The target is a ComK family protein from the Bacillaceae. The site considered here is largely helical, with a stretch of aromatic and aliphatic side chains bordered by several arginines.

Target sequence: MRRHYEIVEDTQALEPFYNEYGQLCTIVHETNATYIVEKSPLKIVEHSCTYYGCGYEGRLEAAKLILGLKQMVPICVCTSLRLYMIPTCSPESDKCFWLALRHIHGIERYKQKQAKVILSKGSSLILDVHRDTLEARRAKATLLFFTLETRCGIYKIIEQKFPLWRFF

The starting design is a three-helix minibinder of 66 residues: MSESQREFFEALDKASKVLTKKELDRLWILLYSYAMAVQDGDEEYAEEVYRQYEEFEARALRRIHQ

Predicted starting complex, target first:
């Protein structure tokens, strides 16, 4: 059992659970492994922000301003590694998952009020959030990504591949 | 900023004025997913994402021109 964890490129999701002592802990889903960490998902996000050189509160305020959001705001954990995390509900809730933007390959409706998130390499999670709500948060996180990437080479990949002029 | 990049941003701005909110959200997701798939060297996923963009483009154009 770990007491420390930093979000890395292979981190796909942070899943909350209570251990046998009533402590809020995290199941960390990585591409090829899972870990149990004796910290809440929010504490892992906060620690990871600090680990990469910029405190969580600064990241949160920047994201709120960029996105025009007040609640349930996606967070850039590390710009250079492109680590962006999306909360599935209020970060203060003991039911909040955090999903890595880069590992979401699809979001499907599951029953009436749930969503099935398809992750990199084909694994999935069933979440108590409507598919459309989660997809909207995913879109906001991509907007945060592109806003923070304005002076990086990522735009060379898309600028000549997508013929957006066809829409007008 | 290169000429190609400037042209892309101008096109994106103009397209955003004719797309619905949901269509614009979908466009951002597709752009992101393609860029990261290429960056990660995942050619198969990049091709799948571009196929999804082509389907999205066709649907959006039909709506715009109905």
């Amino acid at each position: 059992m770990r007491r420390h964890y930093e979000i890395v490129e292979d981190t796909q999701a942070l899943e909350p659970f209570y251990n046998e002592y009533g402590q809020l802990c995290t199941i960390v889903h990585e591409t090829n492994a899972t870990y149990i960490v004796e910290k809440s998902p929010l504490k892992i996000v906060e620690h990871s922000c600090t680990y990469y050189g910029c405190g969580y509160e600064g990241r949160l305020e920047a994201a709120k301003l960029i996105l025009g959001l007040k609640q349930m705001v996606p967070i850039c954990v590390c710009t250079s590694l492109r680590l962006y995390m999306i909360p599935t509900c209020s970060p203060e809730s003991d039911k909040c998952f955090w999903l890595a933007l880069r590992h979401i390959h699809g979001i499907e409706r599951y029953k009436q009020k749930q969503a099935k998130v398809i992750l990199s390499k084909g694994s999935s999670l069933i979440l108590d959030v409507h598919r459309d709500t989660l997809e909207a948060r995913r879109a906001k996180a991509t907007l945060l990504f592109f806003t923070l990437e304005t002076r990086c080479g990522i735009y060379k990949i898309i600028e000549q591949k997508f013929p957006l002029w066809r829409f007008f | 900023m290169s000429e190609s990049q400037r042209e892309f941003f101008e096109a994106l701005d103009k397209a955003s004025k004719v797309l619905t909110k949901k269509e614009l959200d979908r466009l951002w997701i597709l752009l992101y997913s393609y860029a990261m798939a290429v960056q990660d060297g995942d050619e198969e996923y990049a091709e799948e994402v571009y196929r999804q963009y082509e389907e999205f483009e066709a649907r959006a154009l039909r709506r715009i021109h109905q």

All structures and outcomes described here are computed predictions, and none is an experimental measurement. Each variant is made from the best design so far, called the template, and compared with it. Residues numbered up to 66 belong to the binder, and every target residue mentioned has a higher number.

## Glu10 to Lys, Ala11 to Gln and Gln39 to Glu

The sequence containing these three mutations is predicted to bind far more tightly than the starting design, and it becomes the template. Gln39 only grazes the target, whereas Glu39 forms a salt bridge with Arg82 and rests against Ile154 and Ile157. Position 10 has no lasting contact in either form, and position 11 keeps Leu164 but loses Phe168. Nearby, binder Phe8 and Phe9 both gain contact with target Phe146. The new ion pair is a plausible source of the gain, although this variant does not isolate it.

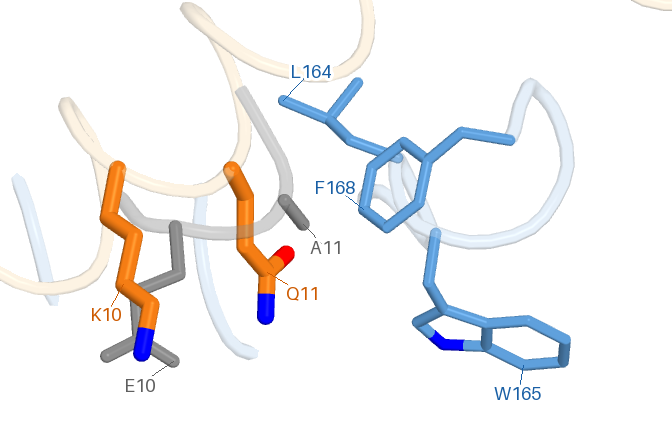
Ala11 to Gln and Glu10 to Lys with target Leu164, Trp165 and Phe168; old side chains are gray, new ones orange and target residues blue. Only one of the repeated predictions is pictured each time, with dashes for its possible hydrogen bonds; the discussion ignores those that don't recur across predictions.

## Tyr34 to Ala

If Tyr34 to Ala is tested, it should come out about level with the template. On the second helix, the tyrosine lies against target Ile157, Lys161 and Phe162, while alanine reaches only Phe162. The ring's additional contacts apparently contribute little. The template keeps Tyr34.

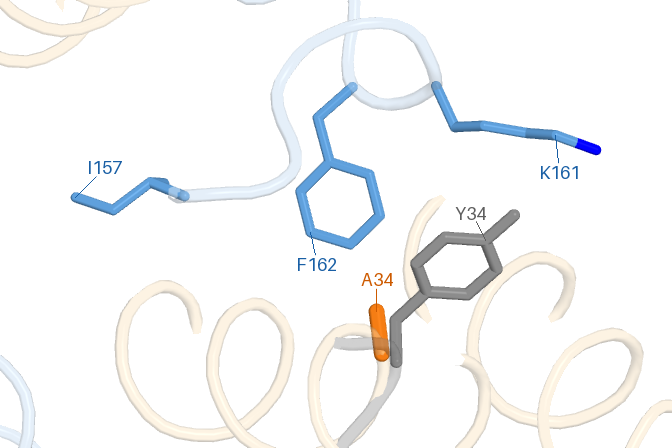
Tyr34 to Ala with target Ile157, Lys161 and Phe162.

## Tyr45 to Arg

Following Tyr45 to Arg, the modelled complex shows improved binding, and the mutation joins the template. Both side chains reach from the third helix to target His105, but arginine also donates a hydrogen bond to its backbone. Farther away, binder Gln5 gains hydrogen bonds to the backbone of Phe146 and Thr147. Together these may outweigh the cost of bringing a positive charge near target Arg138.

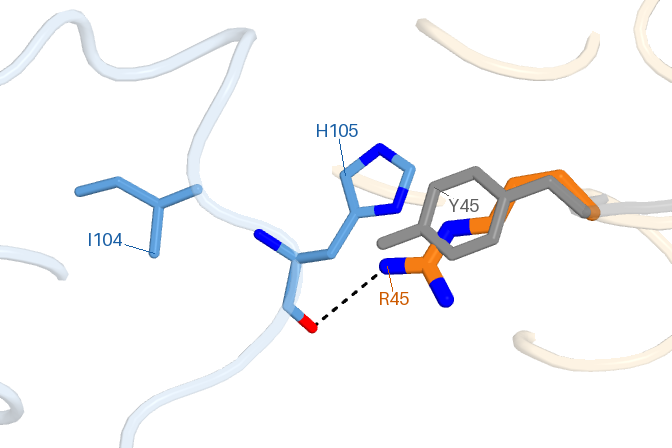
Tyr45 to Arg beside target Ile104 and His105.

## Tyr32 to Ile

The predicted consequence of Tyr32 to Ile is greatly weakened binding. From the middle of the second helix, tyrosine touches target Leu101, Arg102, Thr142, Phe145 and Phe146, and hydrogen-bonds to the Arg102 backbone. Isoleucine, shorter and without a hydroxyl, retains only Thr142, Phe145 and Phe146. The tyrosine seems to matter because it spans two segments of the target, and it stays.

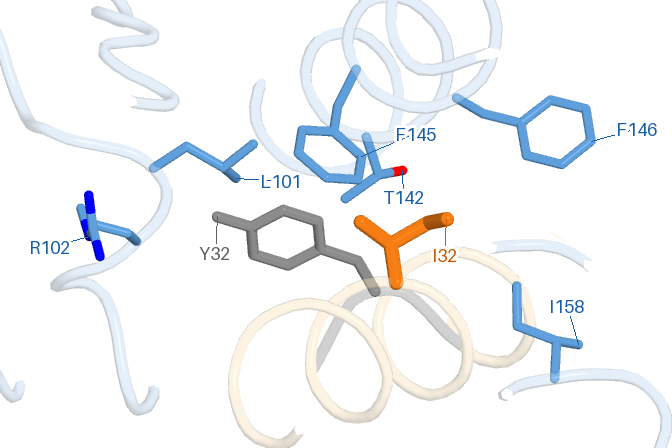
Tyr32 to Ile among target Leu101, Arg102, Thr142, Phe145 and Phe146.

## Glu39 to Lys

Glu39 to Lys makes computed binding much weaker. The salt bridge with target Arg82 gives way to two neighboring positive charges, and contact with Ile154 and Ile157 disappears. This single mutation supports the view that charge complementarity matters here. Glu39 is retained.

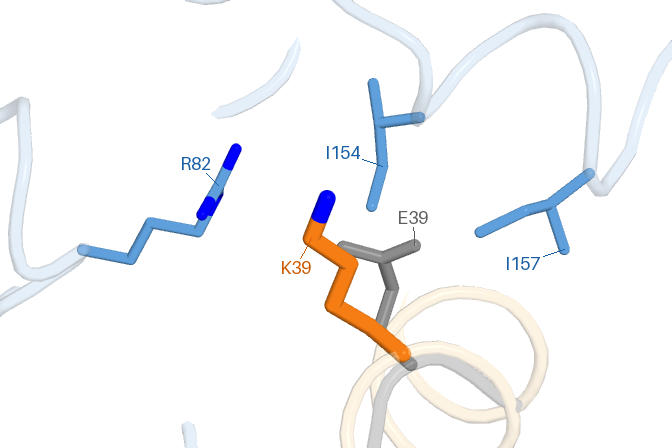
Glu39 to Lys with target Arg82, Ile154 and Ile157.

## Phe9 to Glu

With Phe9 to Glu, predicted binding goes down sharply. Phenylalanine on the first helix covers target Leu143, Phe146 and Thr147; glutamate leaves that patch and merely brushes Tyr155. Binder Gln5 also loses its bonds to the Phe146 and Thr147 backbone. A carboxylate is costly to bury against a mostly nonpolar surface, which may explain the rearrangement. The template is unchanged.

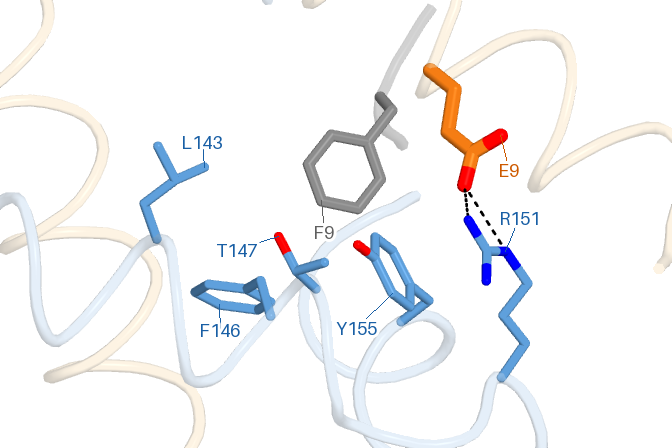
Phe9 to Glu with target Leu143, Phe146, Thr147 and Tyr155.

## Phe8 to Tyr, Tyr34 to Leu and Glu39 to His

The sequence containing these mutations is expected to bind far more loosely, and it is set aside. Its position on the target is too uncertain for new contacts to be described. In the template, Phe8 sits among target Phe146, Tyr155 and Ile158, Tyr34 lies along Ile157, Lys161 and Phe162, and Glu39 pairs with Arg82. Removing the negative charge or burying a new hydroxyl could each do harm, but their effects cannot be separated.

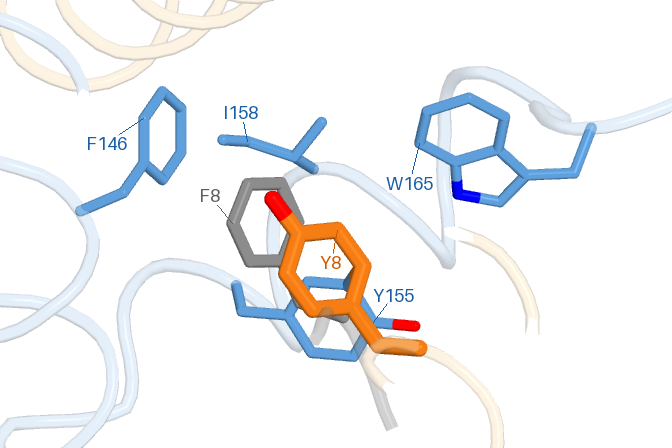
Phe8 to Tyr with target Phe146, Tyr155, Ile158 and Trp165.

## Trp28 to Ile

If tested, Trp28 to Ile should come out ahead of the template, and it is carried forward. Tryptophan on the second helix contacts target Thr142, Leu143 and Phe146, and isoleucine keeps the first two. Meanwhile the binder's N-terminal end gains contacts: Ser2 hydrogen-bonds to the Thr150 backbone, and Ser4 meets Cys152. The smaller hydrophobic side chain may let the binder settle into a better overall fit.

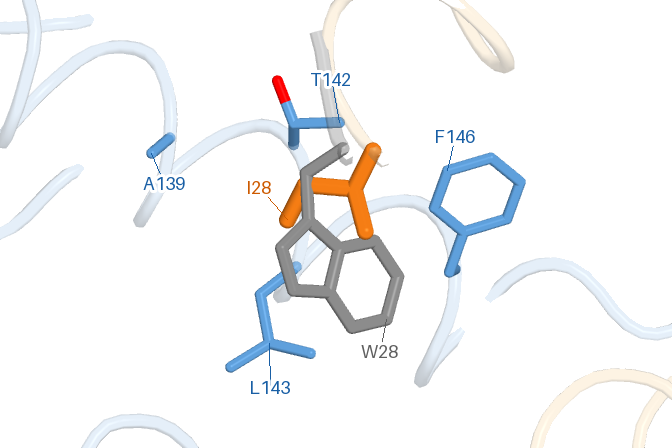
Trp28 to Ile against target Ala139, Thr142, Leu143 and Phe146.

## Arg26 to Trp

Following Arg26 to Trp, the complex shows essentially unchanged predicted binding. The mutation removes a positive charge close to target Arg138, but the indole only skims that residue and Glu135. The repulsion is probably mild, and the ring finds little to cover. Arg26 remains.

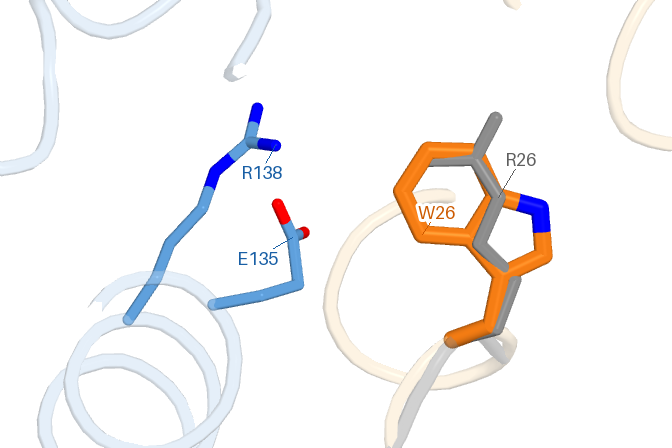
Arg26 to Trp near target Glu135 and Arg138.

## Leu61 to Val

The expected consequence of Leu61 to Val is preserved binding. Near the end of the third helix, either side chain touches target Phe167, so the shorter aliphatic group appears sufficient. The template keeps leucine.

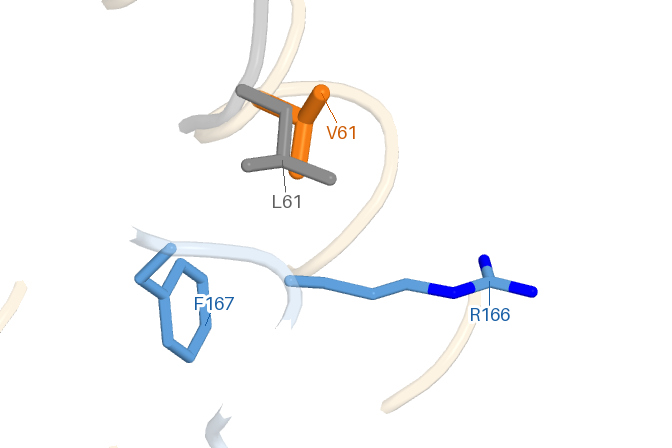
Leu61 to Val beside target Arg166 and Phe167.

## Gln5 to Met, Phe9 to Leu and Tyr53 to Ala

Together these mutations make modelled binding much weaker, and none is adopted. In the template, Gln5 hydrogen-bonds to the backbone of target Phe146, Thr147 and Glu149; methionine cannot donate such bonds and lies against Ile157 instead. Position 9 moves from its nonpolar patch to Thr150, and position 53 from Phe162 to Pro163 and Leu164. The binder seems to shift on the site, though no single mutation can be blamed from this variant.

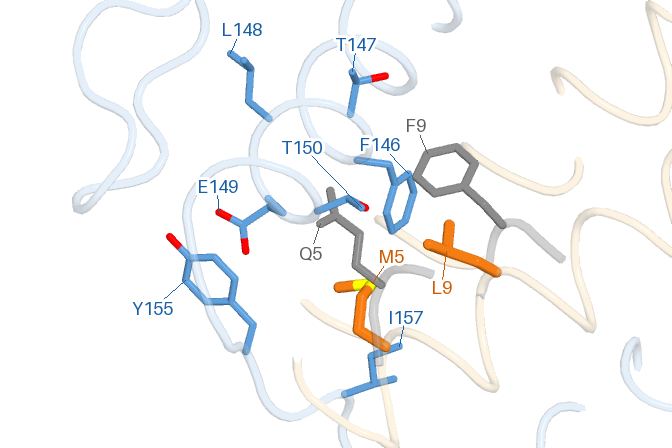
Gln5 to Met and Phe9 to Leu with target Phe146, Thr147, Glu149, Thr150 and Ile157.

## Phe9 to Leu

With Phe9 to Leu alone, predicted binding stays about where it was. Leucine makes only glancing contact with target Phe146, where phenylalanine covers Leu143, Phe146 and Thr147. Full coverage thus seems dispensable, and the earlier penalty for glutamate more likely reflects its charge than the missing ring. Phe9 stays in the template.

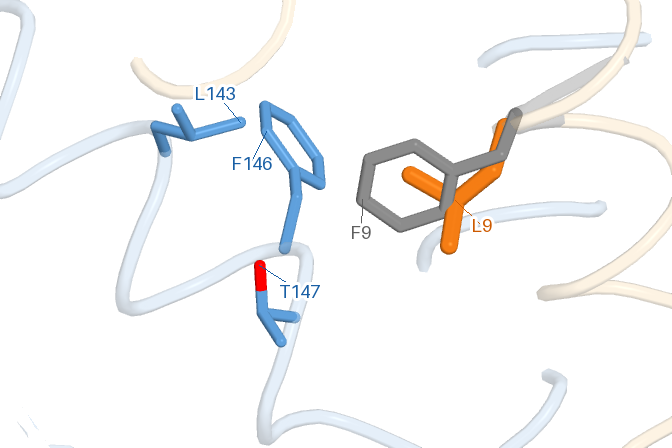
Phe9 to Leu against target Leu143, Phe146 and Thr147.

## Gln11 to Ala

The sequence containing Gln11 to Ala is predicted to bind about as tightly as the template, which keeps glutamine. Gln11 lies just within reach of target Leu164 and Phe168, and alanine of Leu164 alone. Since this mutation restores the starting residue, it suggests that position 11 contributes little to the first variant's gain.

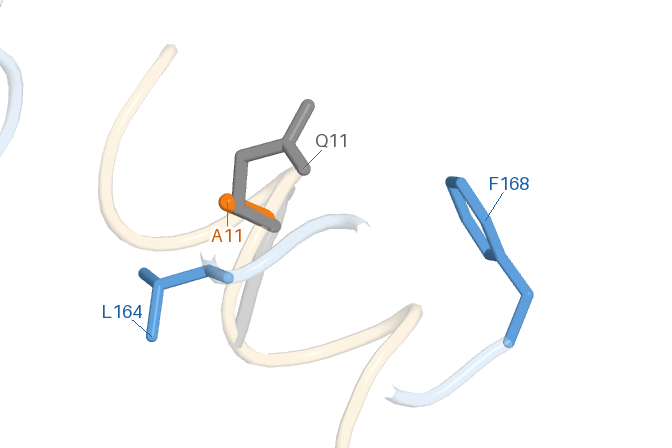
Gln11 to Ala near target Leu164 and Phe168.

## Tyr53 to Leu

If Tyr53 to Leu is tested, it should fall far behind the template. Tyrosine on the third helix rests against target Phe162, whereas leucine, like alanine before it, meets Pro163 and Leu164. The distant contacts of binder Ser2 with Thr150 and Ser4 with Cys152 are also lost. The aromatic pairing may therefore help position the whole binder, and its loss could suffice to explain the triple variant containing Ala53. Tyr53 is retained.

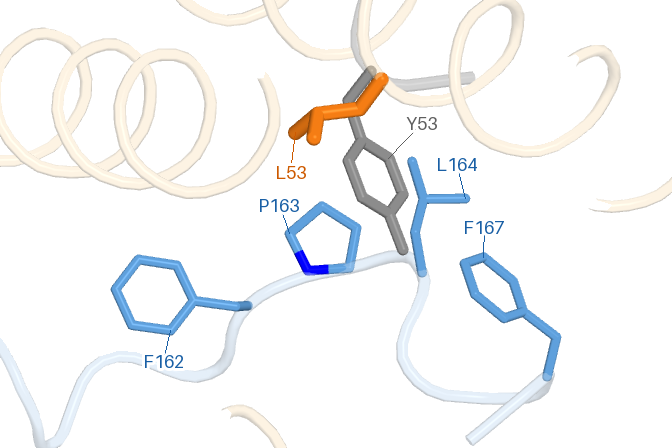
Tyr53 to Leu with target Phe162, Pro163, Leu164 and Phe167.

## Arg45 to Phe

Following Arg45 to Phe, computed binding is much the same, and arginine stays. Both residues lie against target His105, and phenylalanine removes the like charge near Arg138. In the current template, Arg45 no longer shows its hydrogen bond to the His105 backbone, which may be why an aromatic ring now serves equally well.

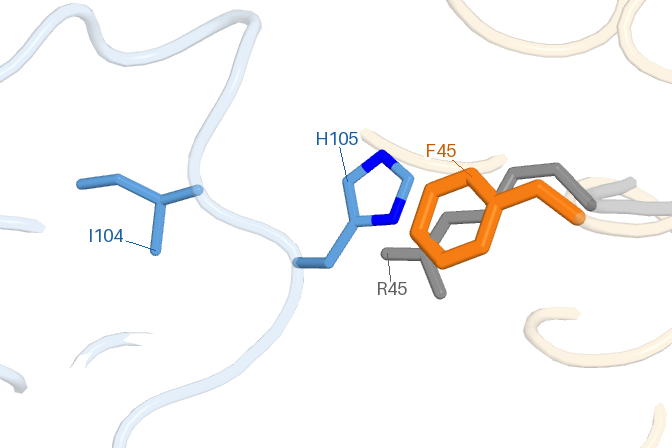
Arg45 to Phe beside target Ile104 and His105.

## Leu27 to Ile

The predicted consequence of Leu27 to Ile is preserved binding. Leucine on the second helix touches target Leu164, while its isomer touches Phe167. One nonpolar contact apparently substitutes for the other, and the template keeps Leu27.

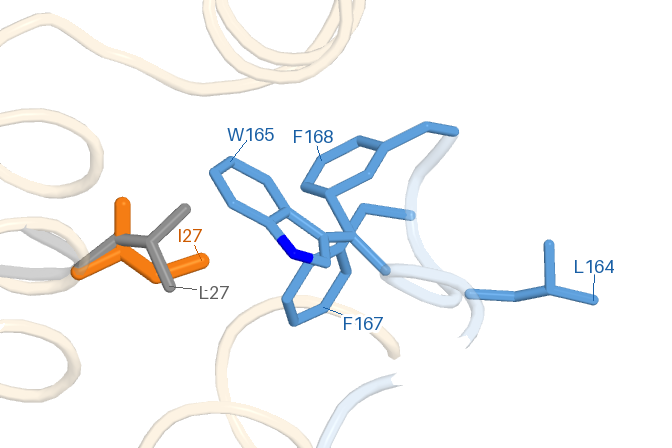
Leu27 to Ile with target Leu164, Trp165, Phe167 and Phe168.

## Gln5 to Asp, Val18 to Leu and Tyr32 to Ser

These mutations make expected binding far weaker, and the template stands. No reliable placement of this variant emerges, so only the old contacts offer clues. Aspartate lacks the amide through which Gln5 binds the target backbone, and serine is too short to fill the place of Tyr32. Val18 touches target Phe167, and the effect of enlarging it is unknown. The earlier Ile32 variant makes loss of the tyrosine a likely contributor.

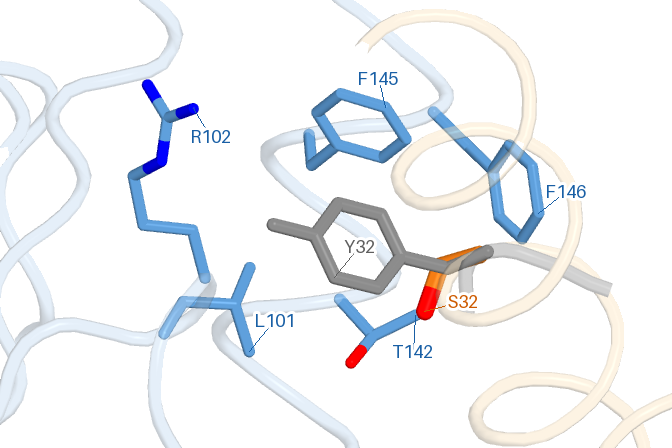
Tyr32 to Ser among target Leu101, Arg102, Thr142, Phe145 and Phe146.

## The resulting design and its site

The best design overall combines Glu10 to Lys, Ala11 to Gln, Trp28 to Ile, Gln39 to Glu and Tyr45 to Arg. It is predicted to bind far better than the starting design, and its interface is modelled with confidence.

Final sequence: MSESQREFFKQLDKASKVLTKKELDRLIILLYSYAMAVEDGDEERAEEVYRQYEEFEARALRRIHQ

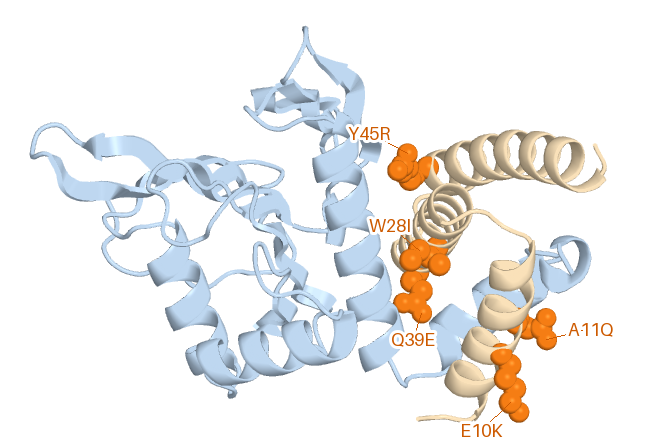
The final complex, with the target pale blue, the binder pale orange and the side chains that differ from the start as orange spheres.

The predictions favor a binder with three anchors. Tyrosine at position 32 spans from the target's Phe145 and Phe146 to the Arg102 backbone, glutamate at 39 pairs with Arg82, and tyrosine at 53 rests against Phe162. Around target Leu143, they favor a nonpolar residue at 9, either phenylalanine or leucine, and isoleucine over the bulkier tryptophan at 28. Hydrogen bonds from Gln5 to the target backbone and the nonpolar contacts of Phe8 accompany the better designs, although neither position is varied alone.

Binder positions 11, 26, 27, 34, 45 and 61 each accept a substitution with little predicted effect, so touching the target does not by itself make a residue essential. The changes to avoid, on these predictions, are a positive charge facing target Arg82, a negative charge at position 9, and a smaller aliphatic side chain in place of either anchoring tyrosine.